# Fitting a nanobody to a LuxR-type helix-turn-helix domain

How can one binder suit both an extended strand and a helical surface where opposite charges sit beside nonpolar side chains? A strand offers backbone hydrogen bonds that demand precise alignment, while a mixed surface calls for covering greasy atoms without stranding charged ones away from water. This site poses both problems. It belongs to an HTH luxR-type domain-containing protein from the Terrabacteria group, and the binder is a nanobody (VHH) of 124 residues.

Target sequence: MKENEYTHKPLLTKREREVFELLVQDKTTKEIASELFISEKTVRNHISNAMQKLGVKGRSQAVVELLRMGELKL

Starting nanobody: EVQLVESGGGLVQPGGSLRLSCAASGFTITLGDNIGWVRRAPGKGEELVARIYIRVGYTSYADSVKGRFTISADISKNTAYLQMNSLRVEDTAVYYCAKLKALGLPGRFRVEYWGQGTLVTVSS

This is the structural model for those sequences.
Amino acid sequence: MKENEYTHKPLLTKREREVFELLVQDKTTKEIASELFISEKTVRNHISNAMQKLGVKGRSQAVVELLRMGELKL
Amino acid sequence: EVQLVESGGGLVQPGGSLRLSCAASGFTITLGDNIGWVRRAPGKGEELVARIYIRVGYTSYADSVKGRFTISADISKNTAYLQMNSLRVEDTAVYYCAKLKALGLPGRFRVEYWGQGTLVTVSS
Repeated sequence: MKENEYTHKPLLTKREREVFELLVQDKTTKEIASELFISEKTVRNHISNAMQKLGVKGRSQAVVELLRMGELKL
Repeated sequence: EVQLVESGGGLVQPGGSLRLSCAASGFTITLGDNIGWVRRAPGKGEELVARIYIRVGYTSYADSVKGRFTISADISKNTAYLQMNSLRVEDTAVYYCAKLKALGLPGRFRVEYWGQGTLVTVSS
């Protein structure tokens, strides 16, 4: 049977996704802030907000869960 | 042999409720899985109405059912569920349980294994 693709609203906002896409590229908070033209505090807030949505305590676990649930790719 | 077997479908009046079950066999539902429910209305297209990523319990729903349907899973019983409340005539469809493959794109999935389907009819 030919496969169909299905889409649901993503968990991450656009900015949260941009932050996490750079995190998986091994970018530091400082580098992410520079690349996105925002403060380091704002980068940390985006990470924290995503972690709260996921119910996880660390950014490494957040990355793992986001990959498994289909919000990120390597 | 991988199987997903749905049950709980039937005839119900508008405003009523049904609980669908999806028993898996030939594989074990694990914490890393995405399980969903896809419906096909007679003569119409398909819709992924609900999905759950089990490890963190994250759920998402189509706008058409949000607030009325609840997906859940019980790993100890190797079973997923769809609680359907406040049913409407437009919810009439064949409902398929599905093991989903995450595509690594924002919120995009493909069905890895389809169930057999269970008919839900909402009418007076």

Every structure here is predicted, and every effect on binding is computed from the modelled interface rather than measured. Numbering is sequential along each chain and follows no antibody scheme. Target residues are always labelled as such, and all others belong to the nanobody, whose three variable loops are CDR1, CDR2 and CDR3. Each round starts from the best design so far and is compared with it.

## Round 1: R55K

R55K in CDR2 is predicted to be harmless but brings no gain, so it is not kept. Lysine reproduces arginine's salt bridge to target E65 and, like arginine, sits near the positive charge of target R68. The balance of attraction and repulsion probably changes little.

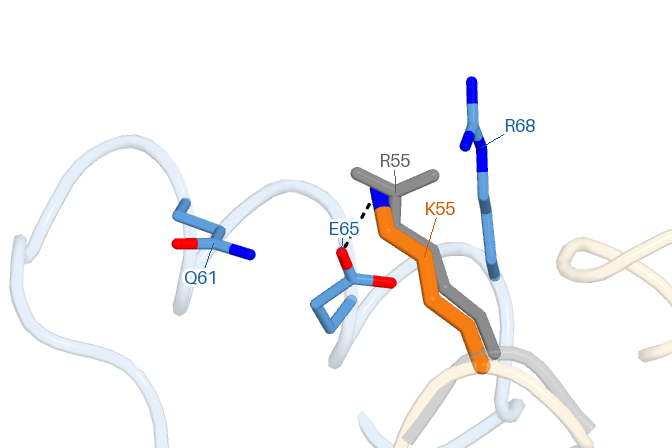
R55K beside target Q61, E65 and R68, with the old side chain gray, the new one orange and target residues blue. In every panel, a dashed line is a polar contact in that particular model; the discussion ignores those that don't recur across predictions.

## Round 2: Y53E

With Y53E in CDR2, the nanobody is predicted to bind worse. The tyrosine hydrogen-bonds to target E65 and lies against target E65, R68 and M69, whereas the variant has no reliable modelled placement. Losing both ring and hydroxyl is a likely cause, perhaps compounded by bringing two acids together. Y53 stays.

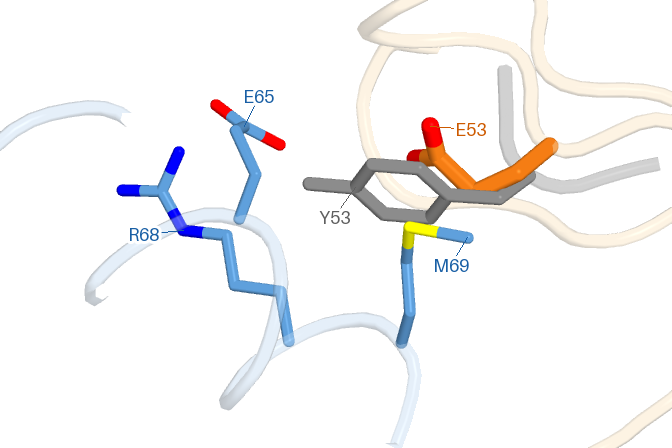
Y53E with target E65, R68 and M69.

## Round 3: N34L/R51K

The predicted effect of N34L/R51K is neutral. In CDR1, leucine gives up asparagine's hydrogen bond to the backbone of target R68 and only grazes target M69. In CDR2, lysine sits more firmly against target H8 than arginine does, while S60 loses its packing there. These changes may offset one another, and neither mutation is kept.

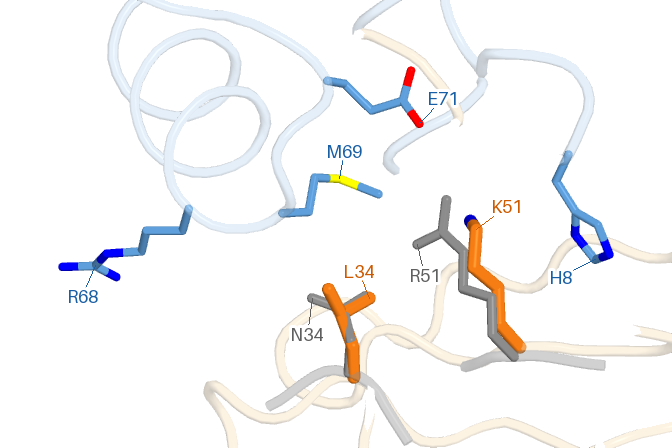
N34L/R51K with target H8, R68, M69 and E71.

## Round 4: Y58M

Y58M brings a predicted loss. This CDR2 tyrosine covers a nonpolar patch formed by target L11 and M69, and with methionine the complex cannot be modelled with confidence. Methionine is also hydrophobic, so the patch seems to need a particular shape as well. Y58 is retained.

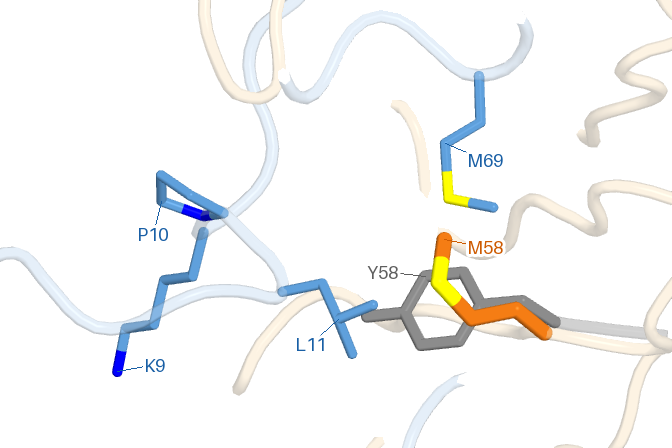
Y58M with target K9, P10, L11 and M69.

## Round 5: Y58R/R108F

Y58R/R108F is predicted to be harmful and is dropped. It puts a charge where Y58 meets target L11 and M69, and removes the CDR3 arginine that forms a salt bridge with target E5. Either change could be costly, and the variant's position is too uncertain to tell them apart.

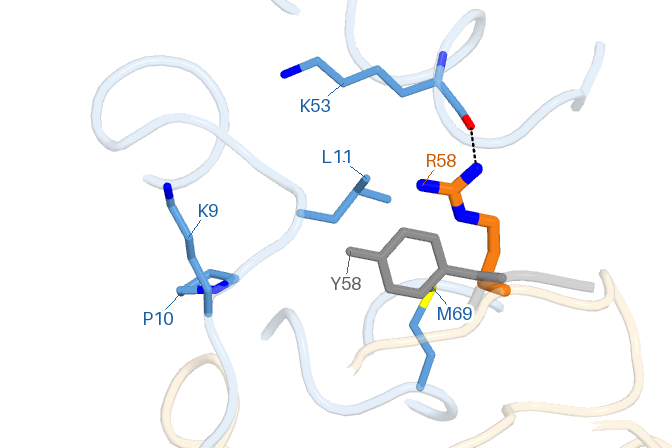
Y58R with target K9, P10, L11, K53 and M69.

## Round 6: L105I

L105I in CDR3 gives a predicted gain, making this the best design so far. Leucine rests against target K73, whereas isoleucine only brushes target G70, so the contacts do not explain the improvement. Isoleucine branches closer to the backbone and might favor a useful loop shape.

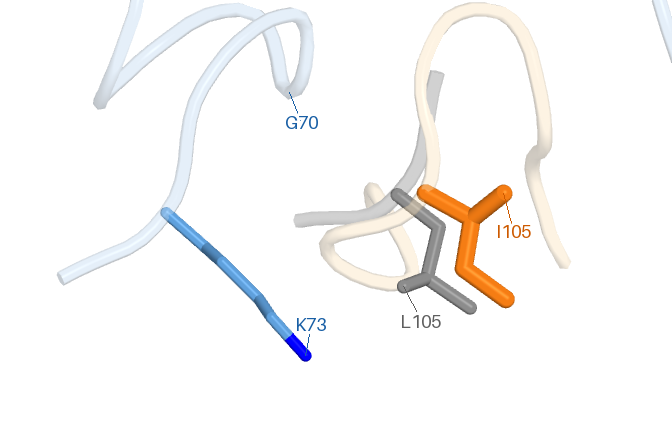
L105I with target G70 and K73.

## Round 7: Y53K/F109K

Y53K/F109K is predicted to bind far worse. Before the change, Y53 engages target E65, R68 and M69, and the backbone of F109 in CDR3 pairs with that of target Y6. Afterwards no dependable arrangement emerges. Lysine could make the same backbone bond, so lost aromatic bulk or added charge, at either position, is the likelier problem. Both aromatics stay.

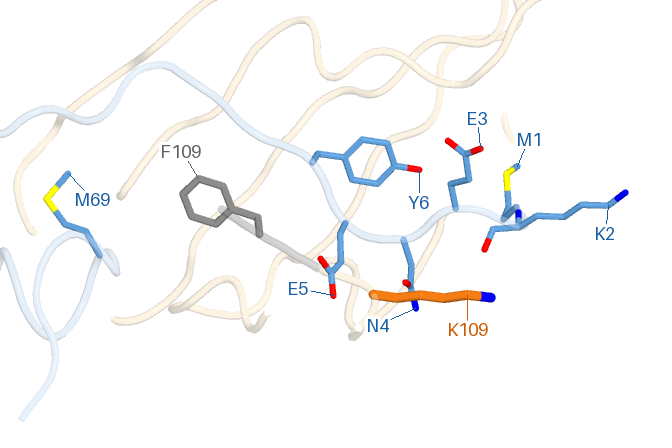
F109K, with the variant overlaid on the earlier design's pose, beside target M1 through Y6 and M69.

## Round 8: N34V/G107L

A large predicted loss follows N34V/G107L, and the pair is discarded. N34 now makes only slight contact with target M69, while G107 in CDR3 bonds backbone to backbone with target H8. The variant cannot be placed reliably. Leucine may crowd a close approach that glycine allows, though valine could contribute too.

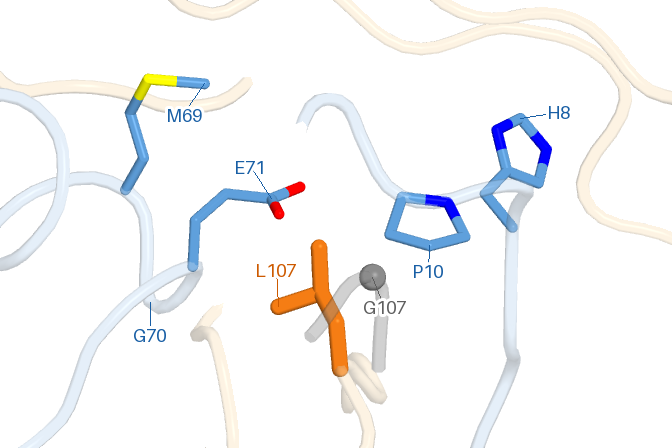
G107L with target H8, P10, M69, G70 and E71.

## Round 9: Y53F/P106D

The predicted effect of Y53F/P106D is strongly negative. Phenylalanine lacks the hydroxyl that Y53 offers target E65. Aspartate replaces a rigid CDR3 proline nestled against target P10 and R17, and any attraction to that arginine appears insufficient to compensate. The resulting geometry is uncertain and the two effects cannot be separated. Neither mutation goes forward.

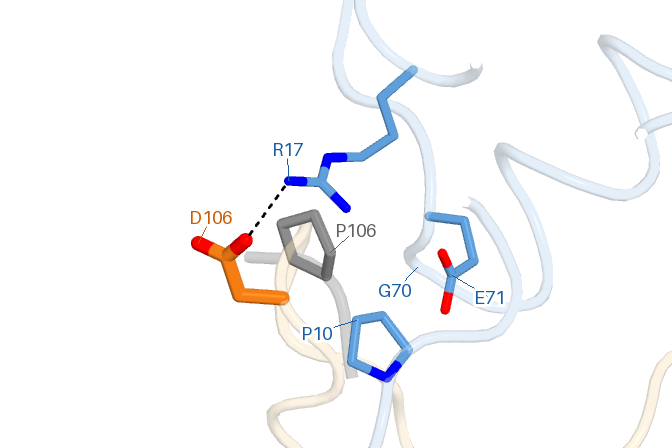
P106D with target P10, R17, G70 and E71.

## Round 10: N34Y/R55Q

N34Y/R55Q is predicted to bind about as well as the best design so far and is not adopted. Y34 makes fuller contact with target M69. Q55 gives up the salt bridge to target E65 but also removes a positive charge near target R68, possibly an even trade. Elsewhere, framework E46 reaches target K2 and E3, and R51 hydrogen-bonds to target H8 as S60 loses its packing there.

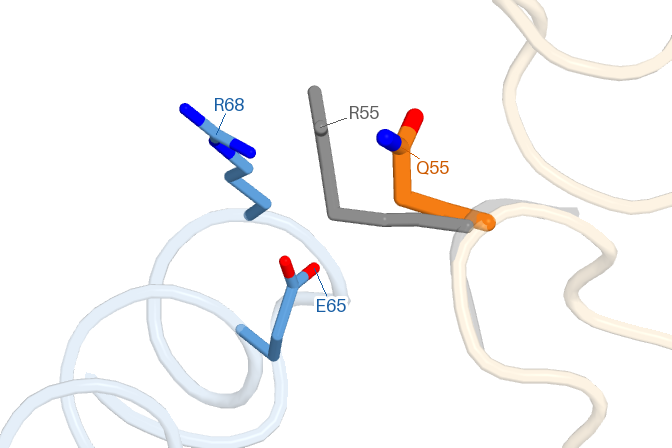
R55Q with target E65 and R68.

## Round 11: A102P

A102P in CDR3 is predicted to be helpful and joins L105I in the best design so far. Alanine only skims target M69 and G70, whereas proline settles against that methionine. The added nonpolar contact, or a stiffer loop, may account for the gain in this background.

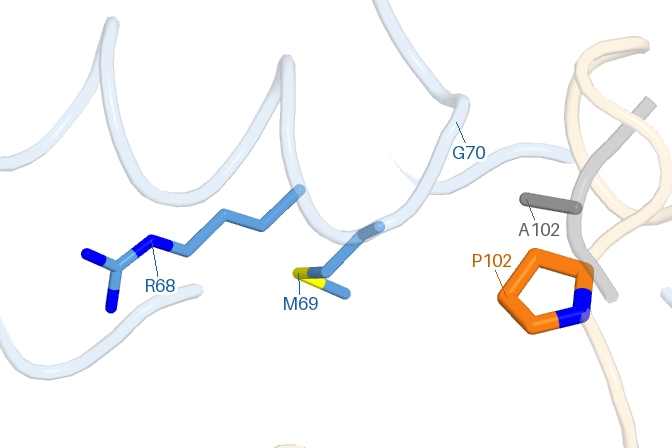
A102P with target R68, M69 and G70.

## Round 12: L103Y/G107M

L103Y/G107M produces a large predicted loss and is set aside. Y103 in CDR3 lies against target E5, as leucine does. M107 keeps the backbone bond to target H8, trades one to target E71 for one to target G70, and presses against all of these and target P10.

N34, R51 and Y53 gain contacts too, but P102 loses its packing with target M69, and P106 with target P10 and E71. Bulk at 107 may displace its neighbors, which would fit round 8, although neither round isolates it. Extra contacts need not mean a better fit.

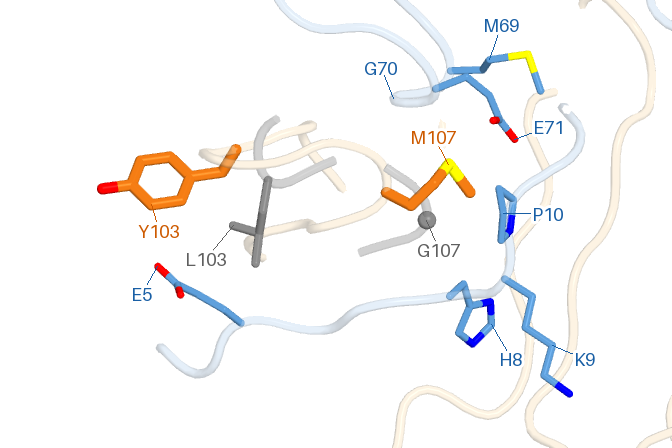
L103Y/G107M with target E5, H8, P10, M69, G70 and E71.

## Round 13: I105M/V111A

For the CDR3 pair I105M/V111A, the predicted effect is negative. Either residue at 105 only brushes target G70. V111 bonds to the backbone of target N4 and leans on target Y6, while alanine scarcely reaches either. Framework E46 and W114 also lose their packing around target Y6, suggesting that valine helps organize a pocket for the ring. Both mutations are dropped.

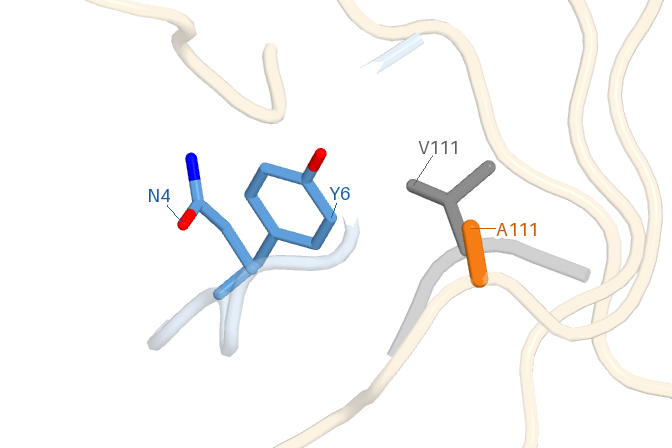
V111A with target N4 and Y6.

## Round 14: Y58W

Y58W is predicted to bind far worse, so tyrosine stays. Tryptophan still covers target L11 and M69. Y53 and P102 gain contacts, while G107 loses a hydrogen bond to target E71 and E46 parts from target K2. These shifts hardly explain so large a loss, but together with Y58M the result suggests a need for tyrosine's particular size or its hydroxyl.

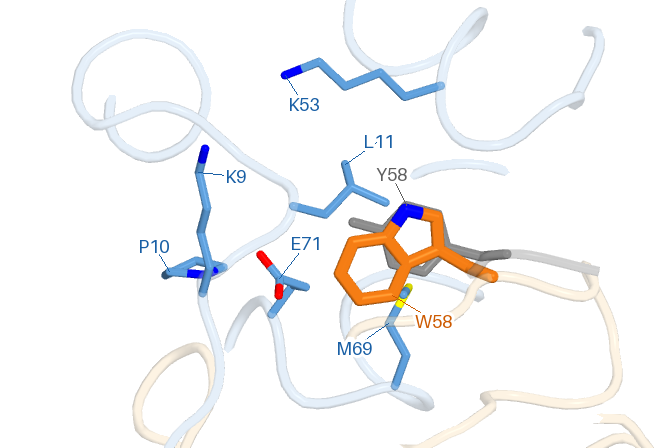
Y58W with target K9, P10, L11, K53, M69 and E71.

## Round 15: L31S

L31S leaves predicted binding essentially unchanged and is not taken up. Neither leucine nor serine makes a consistent target contact from this CDR1 position, which probably explains why size and polarity matter so little here.

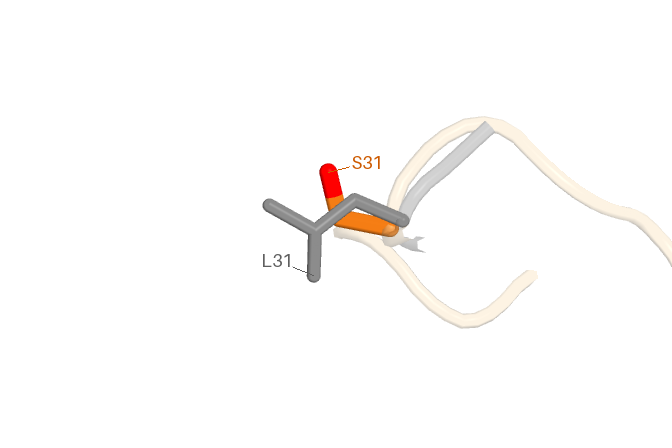
L31S, with no target residue near enough to be drawn.

## Round 16: Y53R/V56Y

Y53R/V56Y is predicted to be very harmful. In CDR2, Y53 contacts target E65 and M69, and the nanobody's V56 fits against target L54 and E65. The variant yields no trustworthy structure of the complex. Arginine may be a poor substitute for the ring despite the nearby acid, or tyrosine may be too large at 56. The pair is rejected.

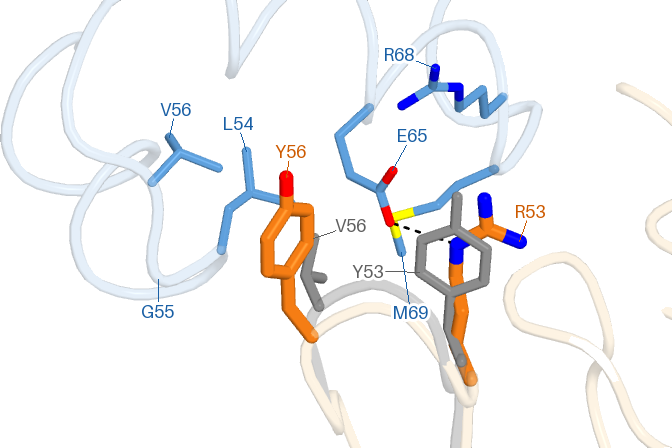
Y53R/V56Y in the nanobody, with the target's L54, G55, V56, E65, R68 and M69.

## Round 17: P102A/R108Y

P102A/R108Y is predicted to bind better and becomes the best design so far. Y108 exchanges the salt bridge with target E5 for a ring laid against target T7 on the strand. Restoring A102 loosens the contact with target M69. Since proline was favored in round 11, tyrosine plausibly drives the gain, but it is not tested alone and the result belongs to the pair.

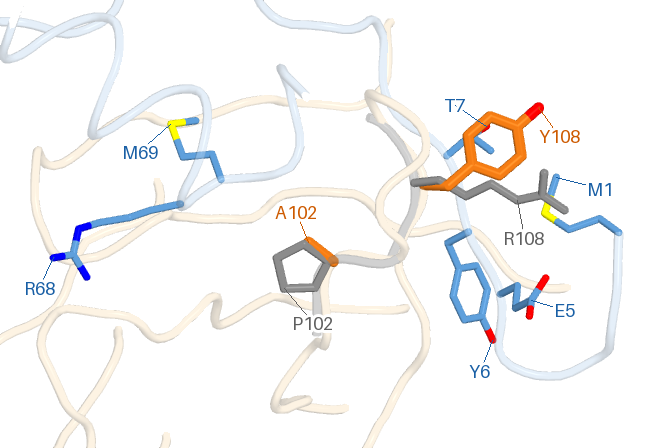
P102A/R108Y with target M1, E5, Y6, T7, R68 and M69.

## Round 18: L31S/R55G

The predicted effect of L31S/R55G is positive, and both mutations are carried forward. Glycine gives up the salt bridge to target E65 but ends the close approach of like charges at target R68, which now hydrogen-bonds to the backbone of S31. L31S alone was neutral earlier, as was removing the charge in N34Y/R55Q. Clearing the whole side chain at 55 may therefore be what lets target R68 reach CDR1.

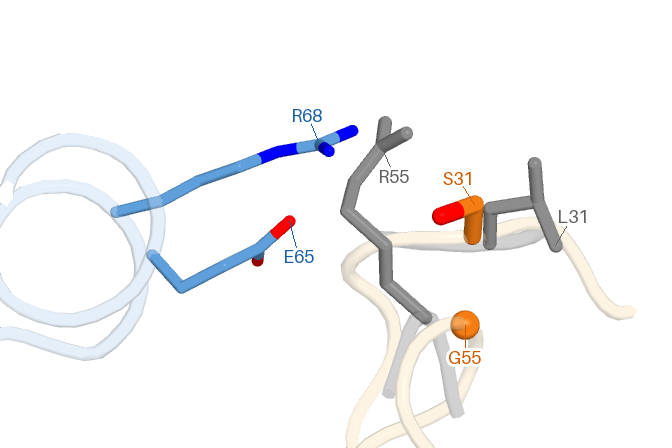
L31S/R55G with target E65 and R68.

## Round 19: S31Y

S31Y brings neither a predicted gain nor a loss, so serine stays. Tyrosine replaces the backbone bond to target R68 with a hydrogen bond to target E65 and lies against both residues. The two arrangements appear to be of similar value.

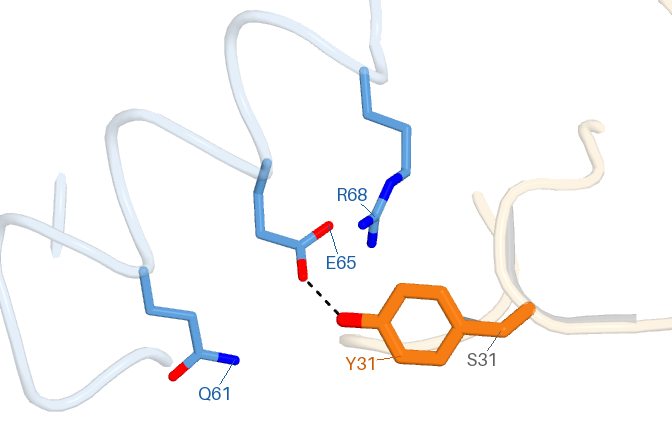
S31Y with target Q61, E65 and R68.

## What this target wants from a binder

The best design overall comes from round 18. It carries L31S/R55G/L105I/R108Y and is predicted to bind far better than the start, with a confidently modelled interface.

Final nanobody: EVQLVESGGGLVQPGGSLRLSCAASGFTITSGDNIGWVRRAPGKGEELVARIYIGVGYTSYADSVKGRFTISADISKNTAYLQMNSLRVEDTAVYYCAKLKALGIPGYFRVEYWGQGTLVTVSS

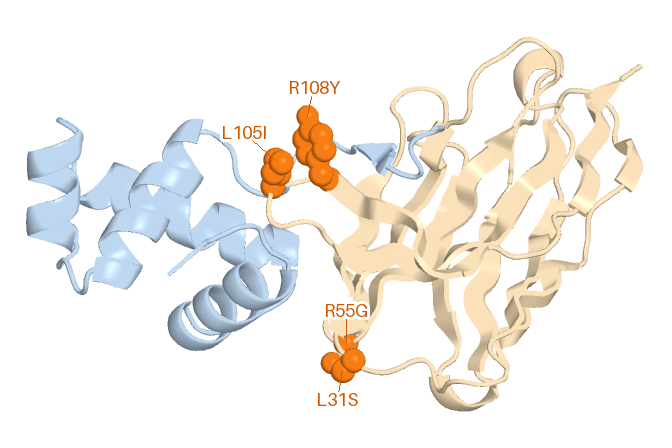
The whole final complex, with the target pale blue, the binder pale orange and side chains that differ from the start as orange spheres.

Along the target's strand, the predictions favor close backbone pairing, with G107, F109 and V111 bonding to target H8, Y6 and N4 respectively. V111 joins framework V38, E46, L48 and W114 around target Y6, while L48 and S60 hold target H8. The preferred CDR3 has isoleucine at 105, proline at 106, glycine at 107, aromatics at 108 and 109, and valine at 111.

On the helical face, they favor tyrosine at 53, to hydrogen-bond with target E65 while covering target M69, and tyrosine at 58, against target L11, K53 and M69. Glycine at 55 works alongside serine or tyrosine at 31. The salt bridges from 55 and 108 appear dispensable.

The predictions argue against replacing either Y53 or Y58, even with a larger ring at 58. With less certainty, because the evidence comes from paired mutations, they also disfavor bulk at 56 or 107, charge at 106 or 109, and a smaller side chain at 111.